# Nanobody variants against a DUF3791 domain-containing protein

The target was a DUF3791 domain-containing protein from Bacillota.

Target sequence: MNKEAILIIGCMERYRFYKQLSGHEVAELFAHYKLYEYITYFYETISSMGTHCIIRDLDNYINIHTG

Starting nanobody, numbered sequentially along the chain: EVQLVESGGGLVQPGGSLTLSCAASGFISSIDVMAWYRQAPGKKRELVAGVFRDGIPHEMDSVKGRFTISRDNAKNSVYLQMNSLRAEDTAVYYCAAGVKETRKIDYWGQGTLVTVSS

Folding the sequences together gives this model.
Amino acid sequence: MNKEAILIIGCMERYRFYKQLSGHEVAELFAHYKLYEYITYFYETISSMGTHCIIRDLDNYINIHTG
Amino acid sequence: EVQLVESGGGLVQPGGSLTLSCAASGFISSIDVMAWYRQAPGKKRELVAGVFRDGIPHEMDSVKGRFTISRDNAKNSVYLQMNSLRAEDTAVYYCAAGVKETRKIDYWGQGTLVTVSS
Repeated sequence: MNKEAILIIGCMERYRFYKQLSGHEVAELFAHYKLYEYITYFYETISSMGTHCIIRDLDNYINIHTG
Repeated sequence: EVQLVESGGGLVQPGGSLTLSCAASGFISSIDVMAWYRQAPGKKRELVAGVFRDGIPHEMDSVKGRFTISRDNAKNSVYLQMNSLRAEDTAVYYCAAGVKETRKIDYWGQGTLVTVSS
């Protein structure tokens, strides 16, 4: 398993937990907002963030597109 | 091969505005994402904003609400509109591009200096 996939799984689990979503709901959000690509291209940036920063960053991205 | 050329850097007062531009040339059909990074003295290079080919932008939390990234696919260009500039925004700003074949940021411009000082 490559490092980008490990980071994506970690971001999905942290986001799922903090937002109290099902695994299916998180997977749909990540696919819809292209977060797999975002995390992959910007691996170095995302991998240096703590959990609170990651959640805020993903919320900002998702909120731009929901709202 | 992709070449990136930045322009628009300069000296600006706090609270001022500046627009950075970056034009891509060469094998541009493979470009999936364009981004701006910055590096202040003594700090590591950090992502400022990115935009995918479909125009979906992302501005990092430190610049959200002040900086806006946009992309003109017809001109193969990306822009960074910087408003409400602060001293901590002083840095060399780099244009960057990621290609779908590697899914990595593979191409970098030479950088353009932005100095925010009174």

All structures and binding outcomes below were computed, and none was measured in an assay.

## F52Y/I56N

The CDR2 variant F52Y/I56N ranked worse than the starting design, which remained the baseline. Binder Phe52 had rested against target Glu37, Tyr38 and Tyr41, whereas the more polar tyrosine kept only the Tyr41 contact. Binder Asn56 lay against target His65, as isoleucine had. Elsewhere, binder Pro57 reached target Ile64, but binder His58 and Ile105 lost their packing against target Asp57 and Tyr41, respectively.

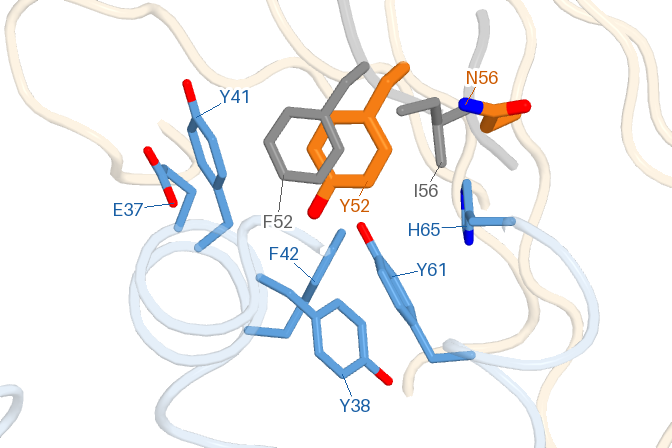
F52Y/I56N, with old side chains in gray, new ones in orange, and target Glu37, Tyr38, Tyr41, Phe42, Tyr61 and His65 in blue. Only one of the repeated predictions is pictured each time, with dashes for its possible hydrogen bonds; a bond that most other predictions lack is treated as absent in the text.

## F52Y

Predicted binding was also weaker with F52Y alone. The ring kept its contact with target Tyr41 but exchanged Glu37 and Tyr38 for Tyr61. Binder His58 again lost its packing against target Asp57, and binder Arg103 and Ile105 lost theirs against target Tyr41. In this setting, the added hydroxyl seemed to disturb the surrounding fit.

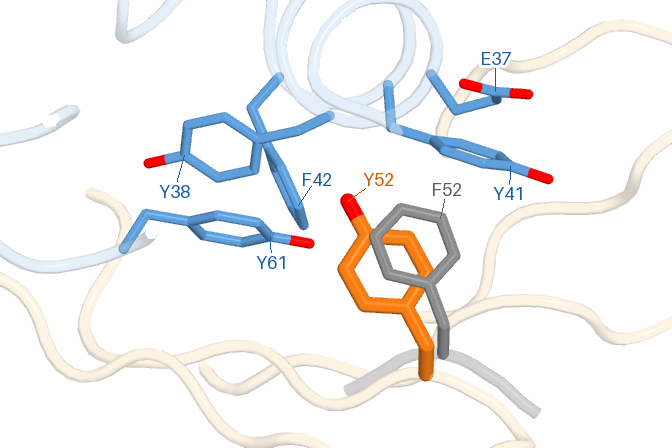
F52Y beside target Glu37, Tyr38, Tyr41, Phe42 and Tyr61.

## V99T

V99T, in CDR3, left the ranking essentially unchanged and was not retained. Both valine and threonine formed a backbone hydrogen bond with target Tyr41, which may explain why a polar side chain of similar shape was tolerated. Binder Ile105 no longer lay against that tyrosine.

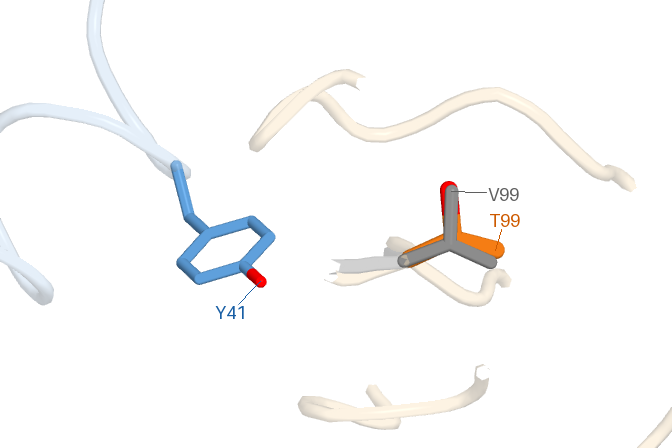
V99T next to target Tyr41.

## F52Y/H58F

F52Y/H58F ranked far better and became the baseline. In CDR2, binder His58 had formed hydrogen bonds with target Tyr38 and Asp57 and packed against both, as well as Tyr61. Phenylalanine gave up those bonds and settled among three target aromatic rings, Tyr38, Phe42 and Tyr61. Binder Tyr52 lay against target Tyr41 and now formed a hydrogen bond with target Tyr61.

Backbone hydrogen bonds appeared from binder Pro57 and Glu59 to target His65 and Asn60, respectively. Binder Tyr37 lost contact with target Phe42, binder Asp54 lost its salt bridge to target Lys34, and binder Val99 lost its bond to target Tyr41. Because F52Y alone had ranked worse, the gain depended on H58F, probably because a nonpolar ring suited the aromatic cluster. Whether Tyr52 helped alongside it remained open.

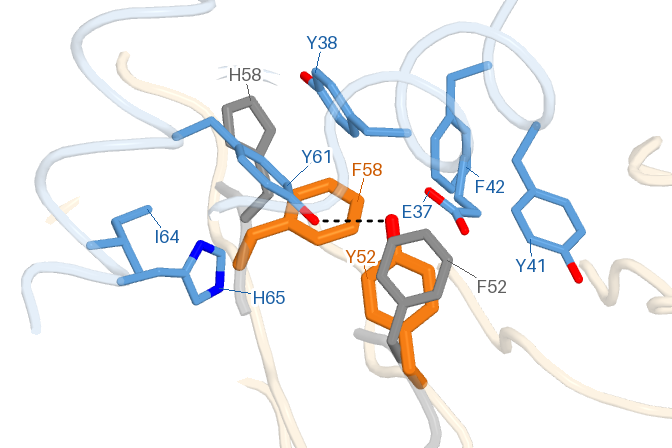
F52Y/H58F among target residues including Tyr38, Tyr41, Phe42 and Tyr61.

## A35Y/I105M

With A35Y/I105M, predicted binding was much weaker than for the new baseline. Binder Ala35 in CDR1 and Ile105 in CDR3 had both contacted target Phe42, and the variant could not be placed reliably on the target. A tyrosine may have overfilled the space occupied by alanine, although the effects of the two mutations could not be separated.

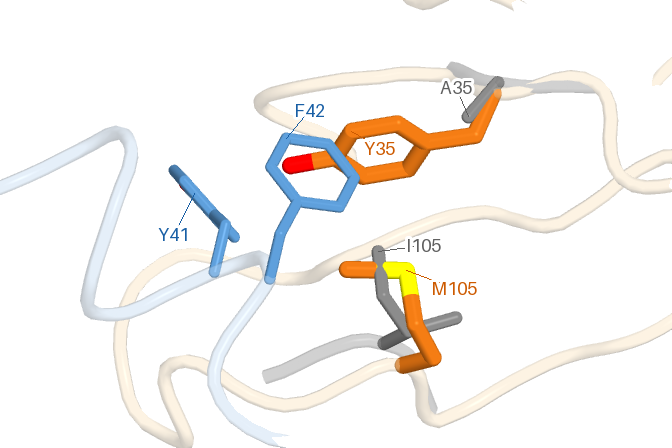
A35Y/I105M overlaid on the baseline pose, with target Tyr41 and Phe42.

## K104I

The CDR3 mutation K104I ranked far worse. Binder Lys104 had formed a salt bridge with target Glu4 while lying near the positive charge of target Lys3. Isoleucine removed both interactions and only grazed target Tyr41, suggesting that the attraction had outweighed the repulsion or that a hydrophobic side chain was poorly accommodated here.

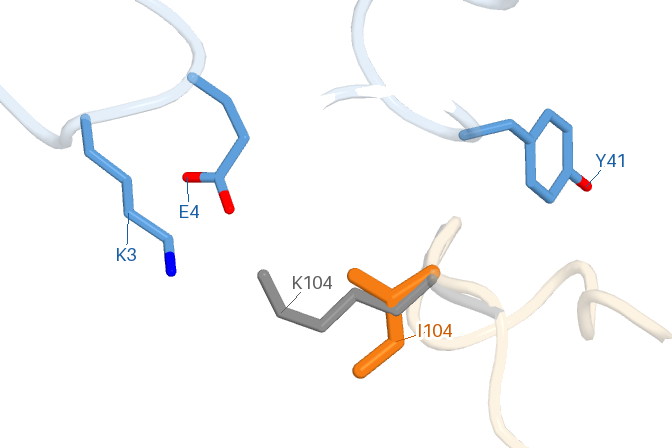
K104I with target Lys3, Glu4 and Tyr41.

## R103Y/I105M

R103Y/I105M, also in CDR3, greatly weakened predicted binding. Binder Arg103 had lain along target Thr40 and Tyr41, and binder Ile105 against target Phe42. No dependable model of the complex emerged. Both variants containing I105M had now fared badly, but each carried another mutation that could have been responsible.

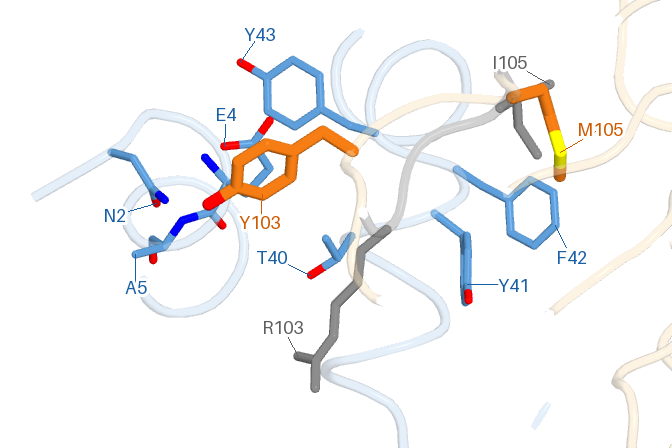
R103Y/I105M superimposed on the baseline pose, near target residues including Glu4, Thr40, Tyr41 and Phe42.

## I56R

With I56R, predicted binding was stronger, and the mutation joined F52Y/H58F in the baseline. Arginine preserved the packing of this CDR2 position against target His65 and added a salt bridge to target Glu37. Its long, positively charged side chain could serve both roles, which apparently outweighed its approach to the like charge of target Lys34.

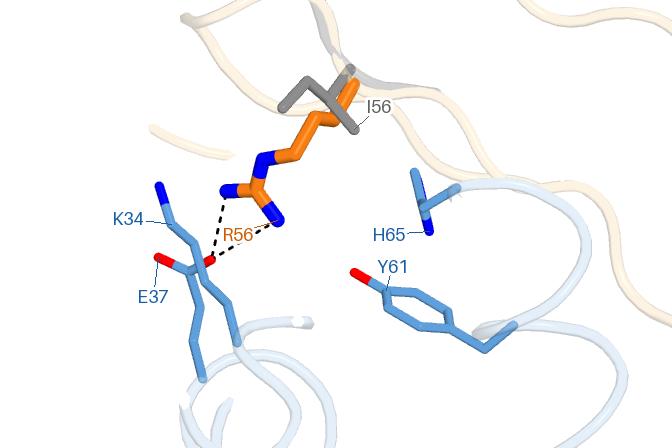
I56R with target Lys34, Glu37, Tyr61 and His65.

## D54L/P57I

Against this baseline, the CDR2 variant D54L/P57I ranked far worse. Binder Asp54 had been in only marginal contact with target Lys34, while binder Pro57 had made a backbone hydrogen bond with target His65. The variant's position on the target was uncertain. Replacing either a turn-favoring aspartate or a rigid proline could have altered the loop's shape.

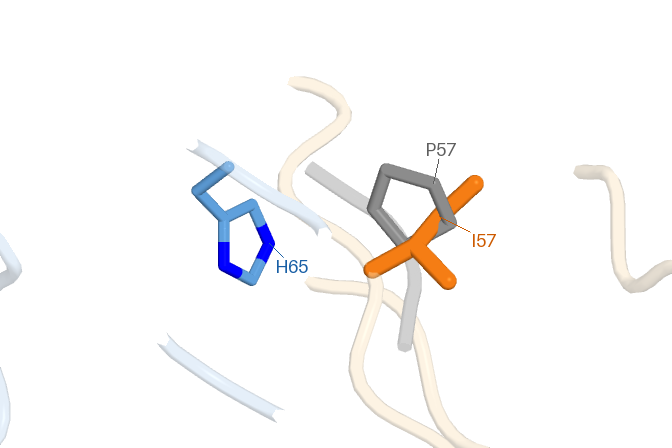
P57I from this variant, laid onto the baseline pose beside target His65.

## D32N/P57N

D32N/P57N made predicted binding much weaker. In CDR1, binder Asp32 had packed against target Tyr41 and formed a hydrogen bond with it, despite the nearby negative charge of target Glu37. The variant adopted a different pose, in which binder Asn32 had no consistent partner and binder Asn57 only brushed target Tyr41 and Phe42. Either mutation, or both, could have caused the shift.

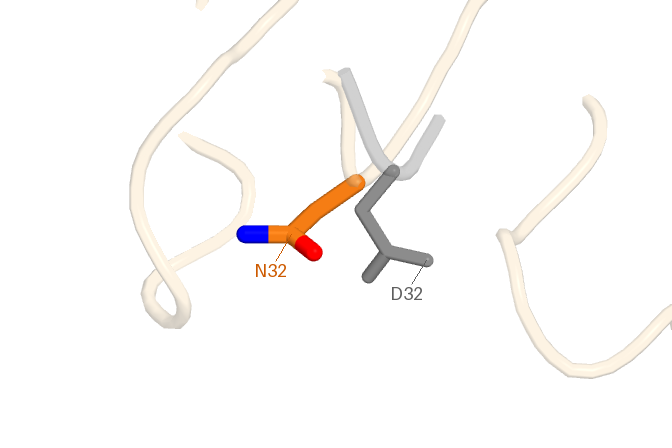
D32N with the previous binder laid onto the new pose, and no target residue near enough to be drawn.

## R56H/R103I

R56H/R103I ranked far below the baseline. Binder Arg56 had supplied the salt bridge to target Glu37 and packing against His65, while binder Arg103 had contacted target Thr40 and Tyr41. With two shorter, largely uncharged replacements, no reliable binding arrangement was found. Loss of reach or charge at either site was a plausible cause.

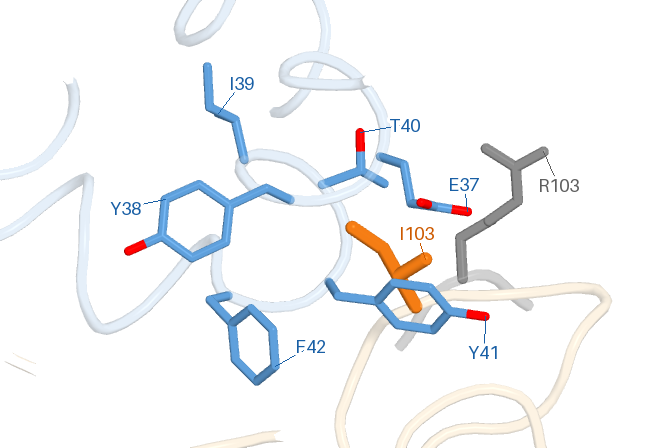
R103I from this variant, overlaid on the baseline pose with target residues Glu37 through Phe42.

## D54G/R103K

With D54G/R103K, predicted binding fell sharply. The complex was too uncertain to show whether lysine could replace binder Arg103 against target Thr40 and Tyr41. Lysine kept the charge but lacked arginine's flat guanidinium group, while glycine may have loosened CDR2 near target Lys34. Neither mutation was tested alone.

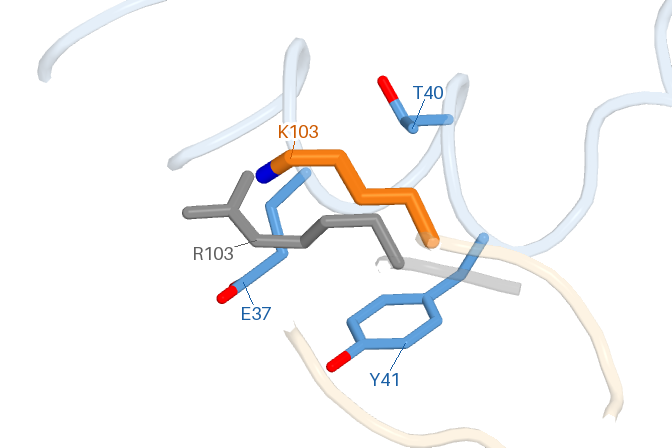
R103K from this variant, placed on the baseline pose near target Glu37, Thr40 and Tyr41.

## Y52K/R103Q

The Y52K/R103Q variant also ranked far worse. In the baseline, binder Tyr52 lay against target Glu37 and Tyr41 and formed a hydrogen bond with target Tyr61. The mutations removed this ring together with binder Arg103, another partner of target Tyr41, and left no trustworthy pose. Both may have eroded the packing around that target residue.

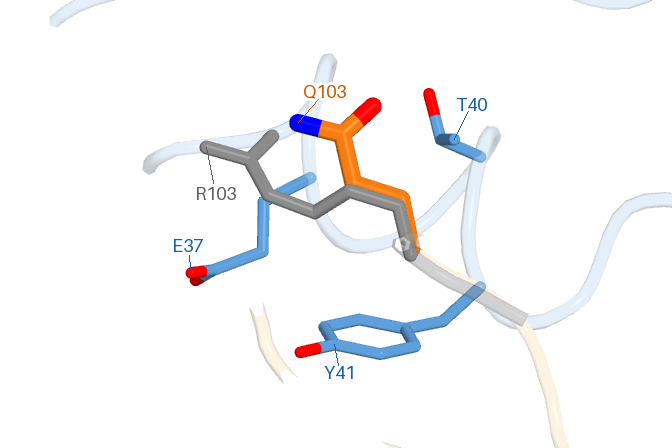
R103Q from this variant, superimposed on the baseline pose with target Glu37, Thr40 and Tyr41.

## D54L

D54L alone greatly weakened predicted binding. The binder could no longer be positioned with confidence, a result that the slight contact between binder Asp54 and target Lys34 did not explain. An effect on CDR2 conformation or charge was possible. This mutation could also have accounted for the D54L/P57I outcome, leaving the effect of P57I unknown.

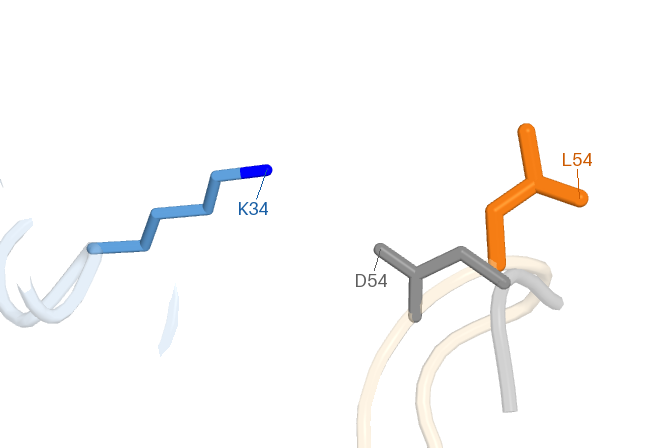
D54L laid onto the baseline pose near target Lys34.

## G98S/V99I

In CDR3, G98S/V99I ranked much worse. Binder Gly98 and Val99 had only skimmed target Tyr41, so direct contacts offered little explanation for the absence of a convincing complex. Both mutations added bulk, and the loop may have needed the space or the backbone freedom of glycine.

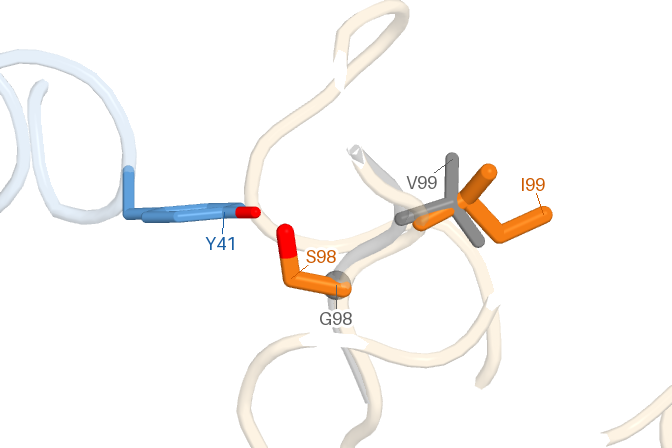
G98S/V99I overlaid on the baseline pose beside target Tyr41.

## V33F

After V33F in CDR1, predicted binding was far weaker. Binder Val33 had fitted against target Tyr41 and Phe42, whereas the variant yielded no reliable placement. Although these neighbors were aromatic, the space beside them was probably too small for another ring.

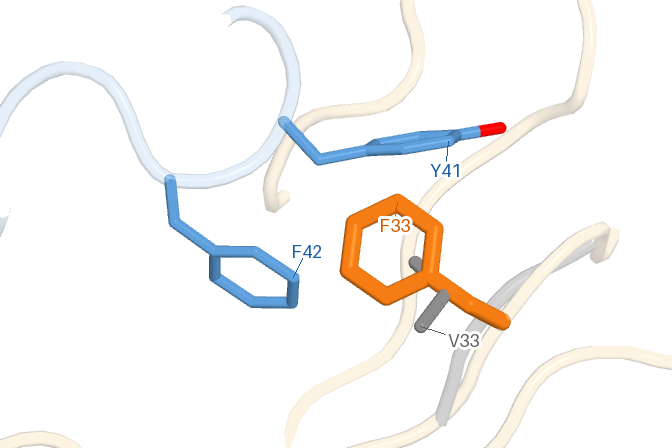
V33F placed on the baseline pose with target Tyr41 and Phe42.

## E59K

The charge reversal E59K, in CDR2, ranked far worse. Binder Glu59 had made a backbone hydrogen bond with target Asn60, while lysine instead rested against target Ile64. Target Glu37 also lost its salt bridge with binder Arg56 and was no longer close to binder Asp32. These wider changes suggested a shift in fit that the new packing did not offset.

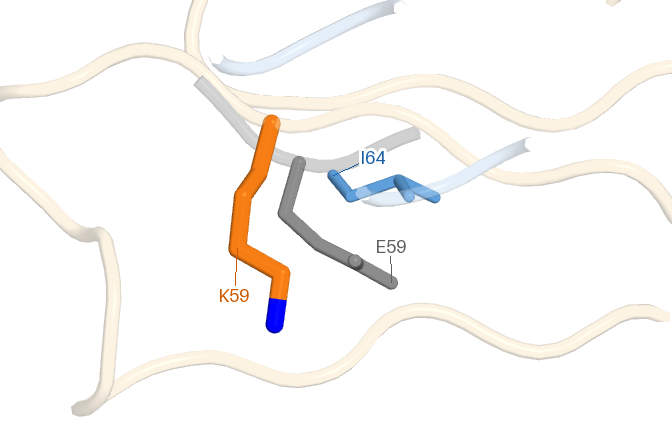
E59K next to target Ile64.

## R103T

R103T, in CDR3, ranked far worse than the baseline. Binder Arg103 had lain along target Thr40 and Tyr41, and with threonine no dependable complex was modelled. The short, neutral side chain probably could not cover the same surface. Changing this position was thus sufficient for a large loss, consistent with every double variant that replaced it.

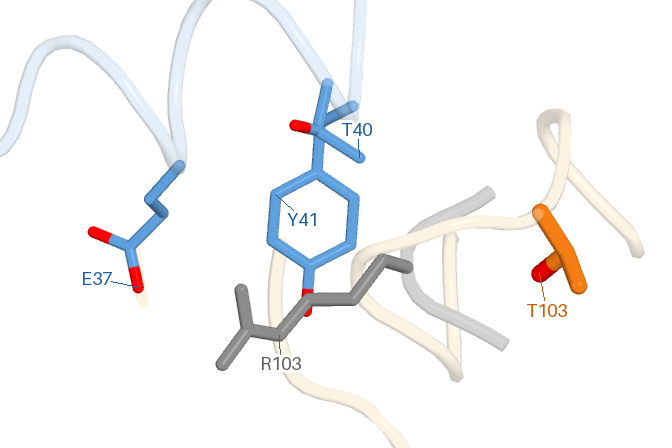
R103T overlaid on the baseline pose with target Glu37, Thr40 and Tyr41.

## F58Y

F58Y made predicted binding much weaker. The binder's ring kept its contacts with target Tyr38 and Tyr61, reached Asn60 and Ile64, and formed a hydrogen bond with Asp57, but lost Phe42. Binder Lys64 gained packing against target Asn60, while binder Tyr52 lost its hydrogen bond to target Tyr61. Like the original histidine, tyrosine bonded to target Asp57 and missed Phe42, suggesting that seating in the aromatic cluster mattered more than an extra polar contact.

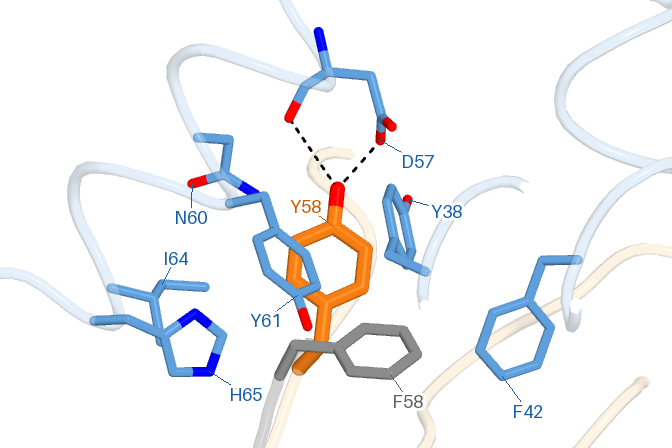
F58Y among target residues including Tyr38, Phe42, Asp57 and Tyr61.

## F52Y/I56R/H58F

The best design overall carried F52Y/I56R/H58F. It ranked far better than the start, and its interface was predicted with confidence.

Final sequence: EVQLVESGGGLVQPGGSLTLSCAASGFISSIDVMAWYRQAPGKKRELVAGVYRDGRPFEMDSVKGRFTISRDNAKNSVYLQMNSLRAEDTAVYYCAAGVKETRKIDYWGQGTLVTVSS

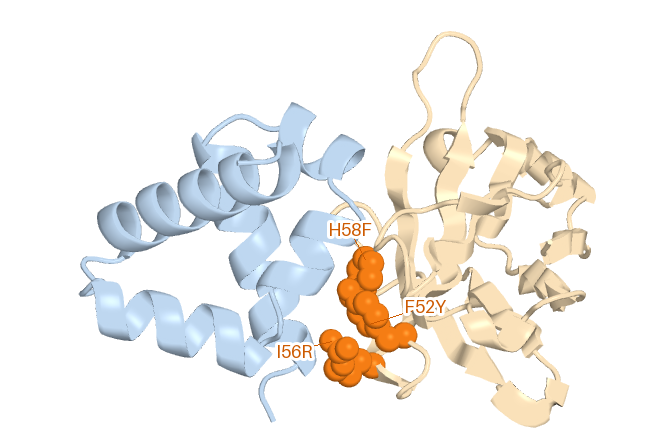
The final complex, with the target in pale blue, the binder in pale orange and the F52Y/I56R/H58F side chains as orange spheres.

The predictions favored a binder fitted closely around target Tyr38, Tyr41, Phe42 and Tyr61. In the binder's CDR2, this meant a nonpolar phenylalanine at 58, an aromatic ring at 52, and an arginine at 56 able to reach target Glu37. Elsewhere in the binder, they favored compact Val33 and long Arg103 beside target Tyr41. Binder Asp32, Ala35, Pro57 and Ile105 also carried contacts, although they were mutated only in pairs.

The predictions argued against polar rings at binder position 58, a bulky ring at 33, charge reversal at 59, and hydrophobic replacements for Asp54 or Lys104, even though these last two made little direct contact in the final complex.